The target is an ABC transporter from Alphaproteobacteria, possibly just one domain of it: MTINDTAITTPDGRILFRIARSWIENGDRVALLGANGTGKTRLVERLRAALAESDPDIRGATSLKLGYSDQALSQLDTFATPWEAVKRLSNLPDHLTRSQLAGAGVGIDAQAAPITRLSGGQRARLAMLLLRLVQPNFYLLDEPTNHLDIKGQDMLESELIEHGAACLLVSHDRAFVRAVATRIWVITGKRLVEVDDSAPIFDKLMSN

The starting design is a 79-residue minibinder: SEERERIREEAFRVKSRINYVIKHIEHLQRKMAKRKAEGTAGTPKGRAENAADMAKIRQLEVELQALKARHQALLALLA

Co-folded model of the target and the binder:
């Protein structure tokens, strides 16, 4: 994925920050850091849109297969039931669909029920299951550890590291970022800047 | 110049690959340490997983040394 010189704006056209020519290649796991309100979510939204349709400044490879998760788990909104979601994304046989959903904590009674009836923890485990079943080569993740226990965080870490996929990650979890990220982007001074180490950036963000 | 910019971009990609390899080695080491702490390292499954992880670490360590040498050569061209 490549980003030519561009700016991230609010809906009314105010510039939040500028991006010089940048890229994310296979194996790159970029952590996006910055204070709240600097435009991290706006960048994530624009990247998602650019990968679904054309963008004048952002290009993805034609072979790109996106794995998306946001803080609201809005990727679940396109499915009526957990059963439909697994069948549509993976086309597994019925017995495997049942066992995968049960392993994610979605029991038989919930598998054919509306996703809106799931608890927050069930929604997070379902979202993680669906992310794995897609087998993406590019991950776009907005606060993916917020709803995960330690075991779920370990599974996500293994998924990202062991498969060699490219990733853009927004996270405030310092330990997770340190374990996973290979590159660090920071929104500061209305510009996107690449830095070598996340620790000083997290220290600065916490002191404010 | 155009050639120096290409060298800078390549050095950056090599550094990014170095970071990737380091993170992968550290990840496998954490998995092995966790099996030892949980008491599963000595089981037949744990021994097989450890052997696979060690083989991957050795492969990655060879790649890491080559990448470090490449990175230093590229930096020398920019000096």

The site on the target includes the helical stretches D154 to E162 and R178 to V180, the strand residues W23, R29, R183 and E194, and loop residues such as R21, E25, G27 and T182. The binder lays its first helix across this surface, and every swap below falls in that helix. All structures and binding outcomes here come from computation rather than measurement. Each round is compared with the parent, the best design up to that point.

What does F12L/N19D do to the starting design?

It ranks far worse, and the model cannot place it with confidence. In the parent, binder F12 rests against target W23, R183 and E194, while binder N19 hydrogen-bonds to the backbone of target T182. Leucine shrinks the first side chain, and aspartate removes the second's ability to donate a hydrogen bond. Either could matter.

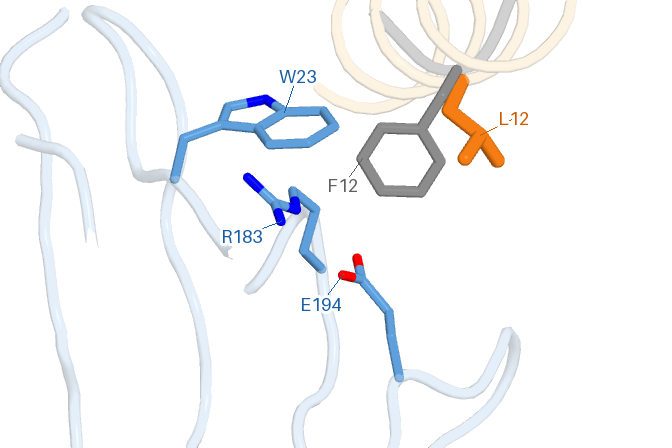
F12L laid onto the parent's pose near target W23, R183 and E194, with the old side chain gray, the new one orange and target residues blue. Only one of the repeated predictions is pictured each time, with dashes for its possible hydrogen bonds; some don't hold up in repeat predictions, and the text doesn't count them.

How does R13L/H27N fare?

The pair is predicted to weaken binding greatly, leaving no reliable pose. Binder R13 forms a salt bridge with target E25 in the parent, and binder H27 hydrogen-bonds to target E157, S158 and E162 while touching I161. Leucine has no charge and asparagine has less reach, but their effects cannot be separated here.

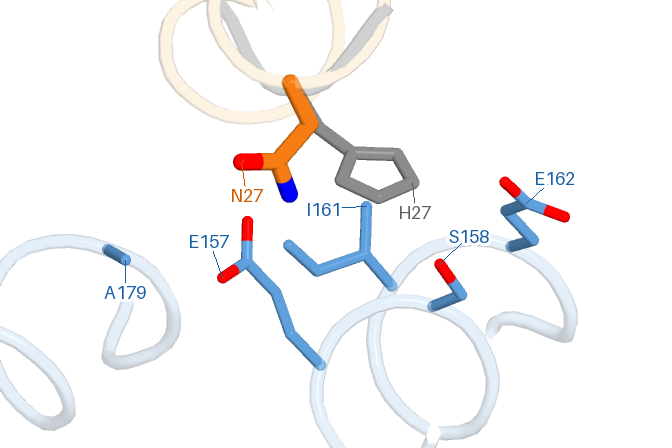
H27N overlaid on the parent's pose, beside target E157, S158, I161 and E162.

What about R13Y alone?

This variant is far less likely to bind, by the model, and its placement is uncertain. Tyrosine removes a positive charge that lies close to target R21, but also gives up the salt bridge to target E25. That attraction seems to outweigh any repulsion.

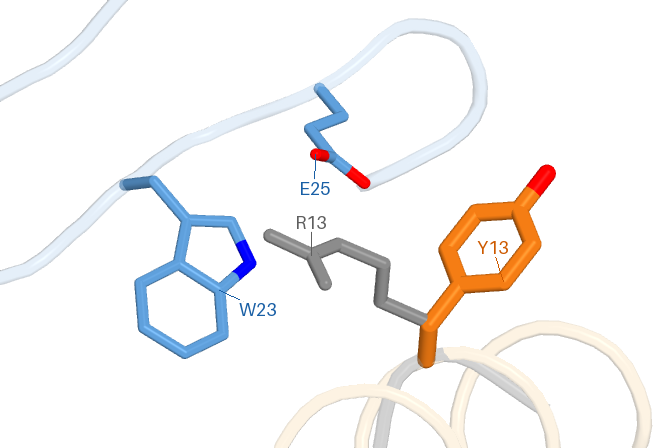
R13Y superimposed on the parent's pose, with target W23 and E25.

What happens with F12Q?

The swap is expected to enhance affinity, and this design becomes the parent. Glutamine keeps the contact with target W23, no longer leans on R183, and adds a hydrogen bond to E194. A slimmer side chain may fit this partly charged strand surface better than a phenyl ring.

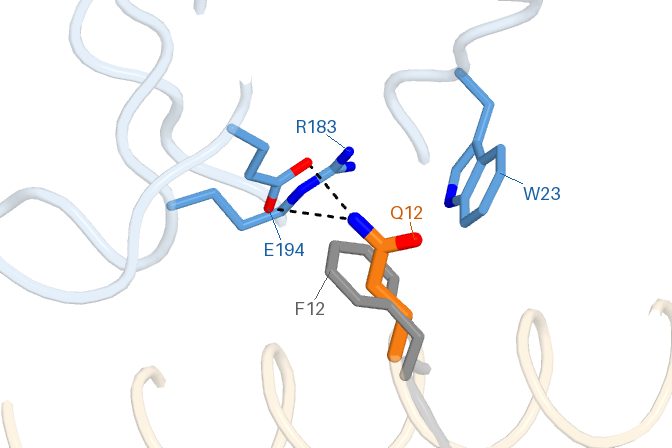
F12Q among target W23, R183 and E194.

How does K15E/N19S compare with the new parent?

It is greatly inferior by the score, with no trustworthy pose. Binder K15 pairs with target D196 in the parent, so glutamate would set one acid against another. Serine at binder position 19 may also be too short to reach the backbone of target T182.

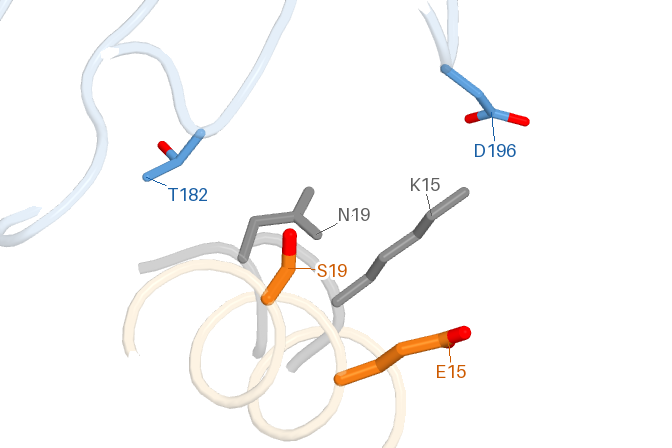
N19S and K15E, shown with target T182 and D196.

And K15D by itself?

It ranks worse. The salt bridge to target D196 disappears, and the aspartate finds no lasting partner. This suggests that the lysine's charge is useful, and that its loss contributes to the previous result too.

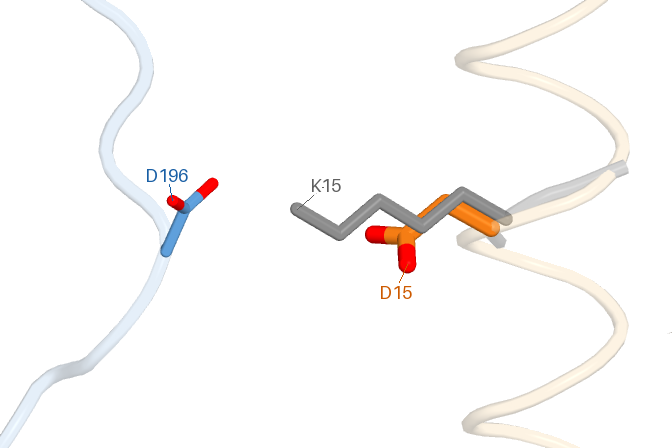
K15D and target D196.

Where does E9H/Y20L land?

The model predicts weaker binding. Binder E9 has a salt bridge to target R21 and touches W23, whereas histidine instead hydrogen-bonds to target E25. Binder Y20 covers target G27, R29 and G164, but leucine reaches only G27. Binder Q12 also loses its hold on target W23 and E194, so the cost may be spread across several positions.

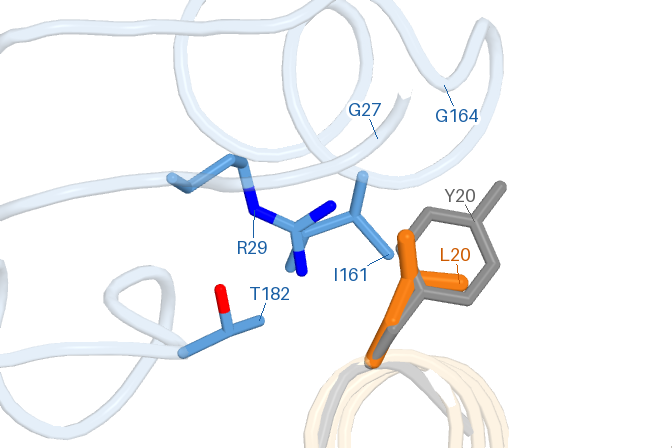
Y20L near target G27, R29 and G164.

What is the effect of H24P?

It is expected to reduce affinity sharply. Proline still touches target I161, as the histidine does, but nearby binder H27 loses its hydrogen bond to target E157. Proline lacks the backbone NH that a helix relies on, so distortion of the binding helix is a likely cause.

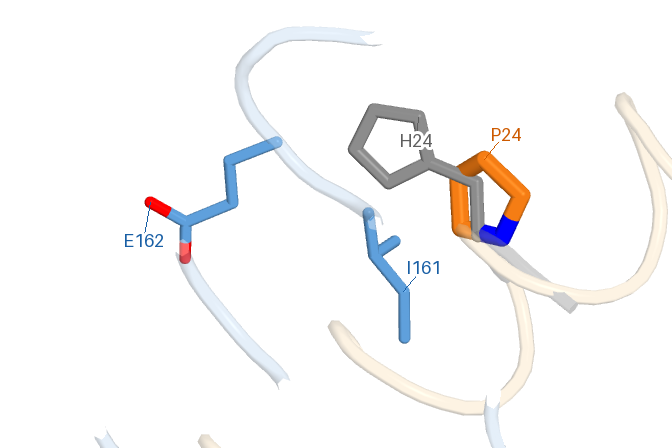
H24P next to target I161 and E162.

What comes of H24I/H27L?

This design ranks far below the parent. Isoleucine only grazes target I161. Leucine at binder position 27 still contacts target I161 and E162, but cannot make the histidine's hydrogen bonds to E157 and E162. Binder K34 loses its salt bridge to target D154, and a new contact between binder K23 and target A179 does not compensate. This acidic helix appears to prefer polar partners, though the two swaps are not tested apart.

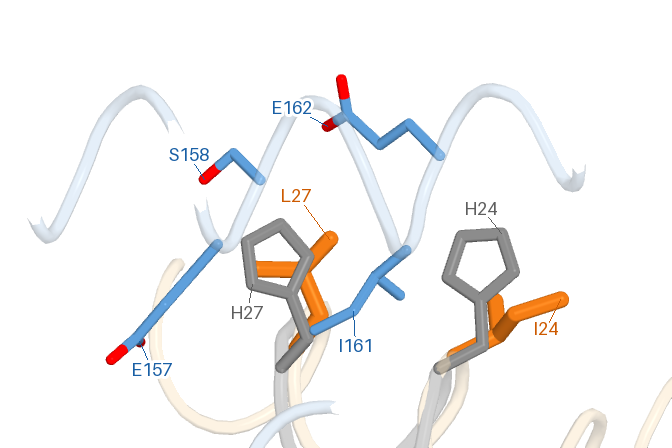
H27L and H24I facing target E157, S158, I161 and E162.

What does R13Y do now that the parent carries Q12?

Again the variant is far less likely to bind, by the model, and no dependable pose emerges. In this parent, binder R13 lies against target W23 and pairs with E25. Tyrosine might pack against tryptophan, but it cannot supply the charge.

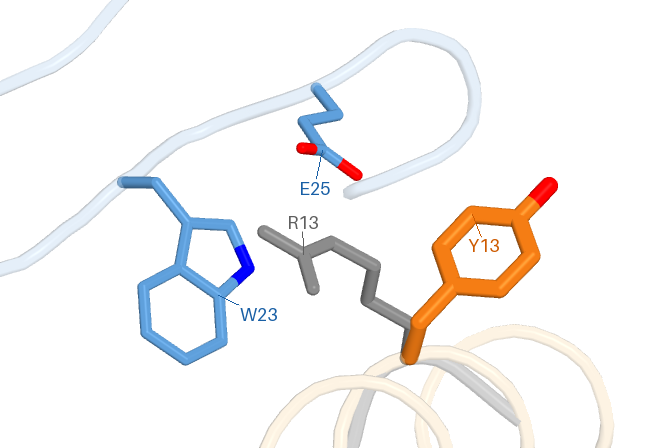
R13Y laid onto the parent's pose beside target W23 and E25.

How does the model judge E9D/K23L?

The pair is predicted to strengthen binding, and both swaps pass into the parent. Binder D9 preserves the glutamate's salt bridge to target R21 and its contact with W23. Binder position 23 trades a hydrogen bond to the backbone of target R178 for packing against A179, V180, A181 and T182. That largely nonpolar patch plausibly suits leucine, although neither swap is isolated.

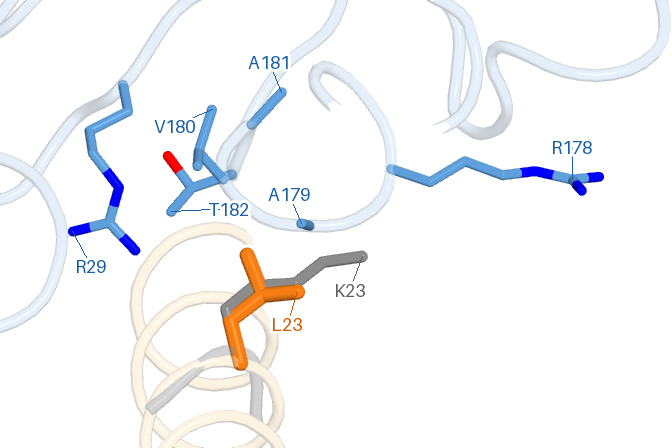
K23L with target R29 and the stretch from R178 to T182.

What about tryptophan at binder position 13, R13W?

It ranks far worse and cannot be docked with confidence. The parent's arginine packs against target W23 and E25 and forms a salt bridge with the latter. Like tyrosine, tryptophan offers a broad ring but no charge, which again points to the pairing with E25.

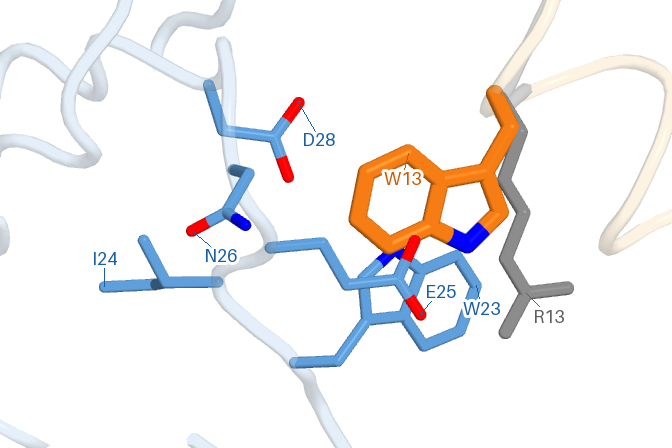
R13W overlaid on the parent's pose near target W23, E25 and D28.

How does N19R/L23K turn out?

It is inferior by the score. Binder R19 keeps the hydrogen bond to the backbone of target T182 and adds a salt bridge to D196, and binder H27 gains contacts with target E157 and S158. However, binder K23 returns to the backbone of target R178, abandoning the packing from A179 to T182, and binder S16 loses its hydrogen bond to target T182. These losses seem to outweigh the gains.

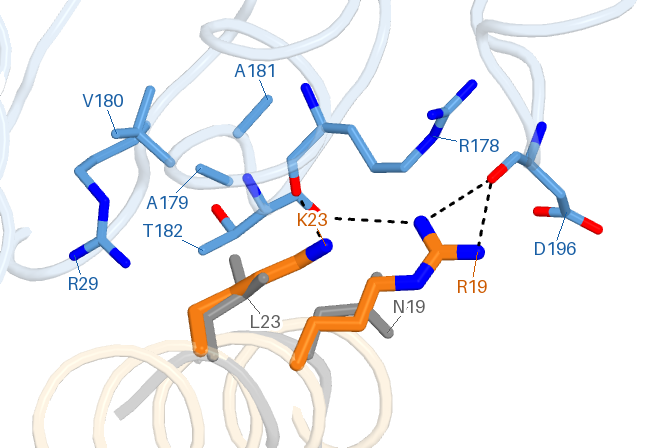
L23K and N19R, with target R178 to T182 and D196.

Does K34R make a difference?

Predicted affinity is essentially unchanged, so the parent keeps its lysine. Both side chains form a salt bridge with target D154, suggesting that either positive residue serves here.

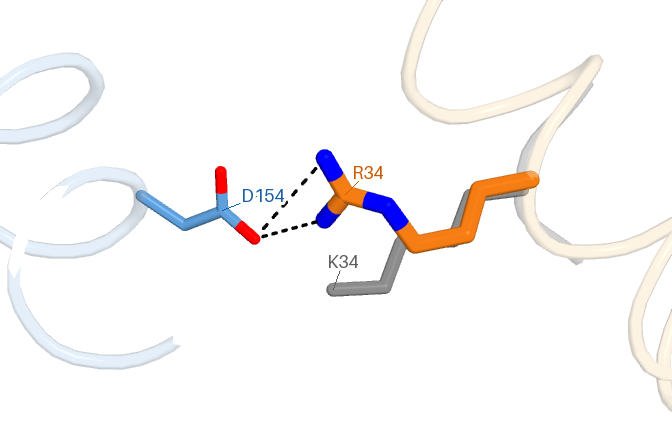
K34R opposite target D154.

What does Q12L/L23T bring?

This design is more likely to bind, by the model, and becomes the parent. Binder L12 packs against target W23 and E194, giving up the glutamine's hydrogen bond. Binder T23 retains only A179 from the leucine's patch but hydrogen-bonds to target R29, which binder Y20 no longer touches. Either swap could account for the gain. Leucine is evidently acceptable at position 12, which casts suspicion on N19D in the first round, although the surrounding sequence differs.

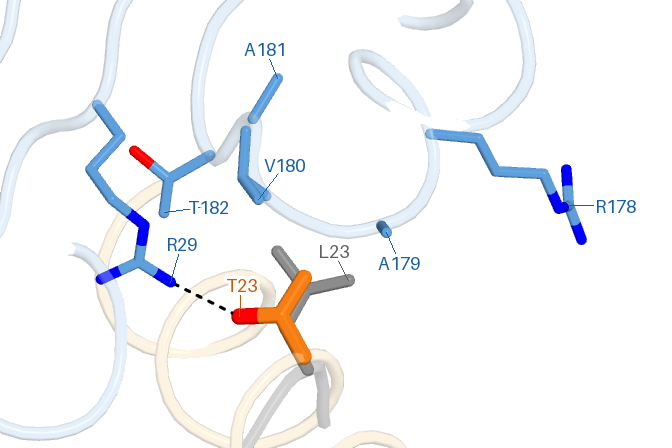
L23T near target R29 and A179.

What happens when R13Y/K34R is applied to this parent?

Binding is predicted to weaken greatly. Binder R34 maintains the salt bridge to target D154, but Y13 replaces the arginine's contacts with target W23 and E25 with nothing stable. Binder E5 and D9 also lose their salt bridges to target R21, and D9 leaves W23. Since K34R alone is neutral in an earlier parent, R13Y is the probable cause.

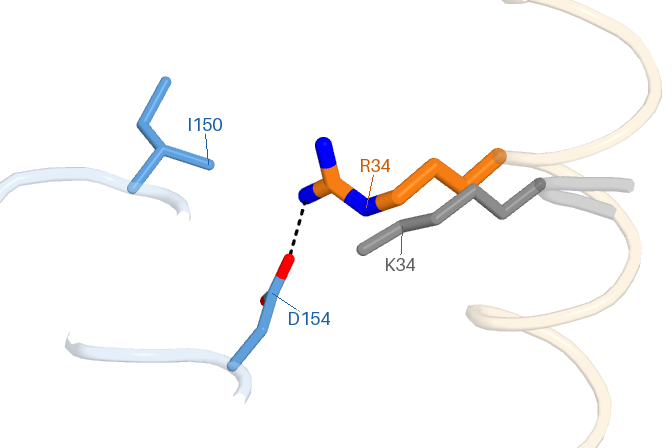
K34R beside target I150 and D154.

The best design overall comes from round 15. It differs from the start by E9D/F12L/K23T, ranks far better, and has a confidently predicted interface: SEERERIRDEALRVKSRINYVITHIEHLQRKMAKRKAEGTAGTPKGRAENAADMAKIRQLEVELQALKARHQALLALLA

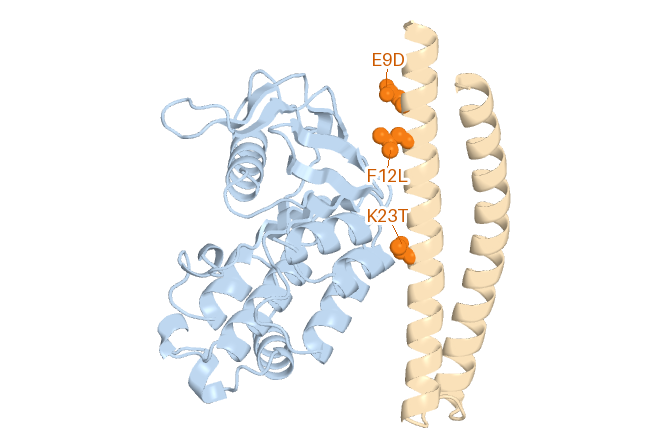
The whole final complex, with the target pale blue, the binder pale orange and side chains that differ from the start as orange spheres.

What, then, does this target want from a binder?

The predictions favor an unbroken helix with charges matched along its length. The clearest preference is for binder R13 against target E25 and W23, since every variant replacing it ranks far worse. Nearby, acidic binder residues at positions 5 and 9 pair with target R21, and position 12 appears best served by a medium-sized side chain, leucine or glutamine, against target W23 and E194.

In the middle, the best design keeps binder K15 and uses S16 and N19 to hydrogen-bond with target T182, while binder Y20 covers target G27 and G164. Binder position 23 carries leucine or threonine in the better-ranked designs, packing on target A179, with threonine also bonding to R29. Farther along, binder H24 touches target I161, and the target's acidic helix meets the hydrogen-bonding binder H27 and the positive R30, K31 and K34, with arginine equally acceptable at 34.

The predictions argue against aromatic replacements at binder position 13, acids at 15 and proline at 24. Less certainly, because these swaps come only in pairs, they also disfavor giving up the acid at 9, the asparagine at 19, the tyrosine at 20 or the histidine at 27.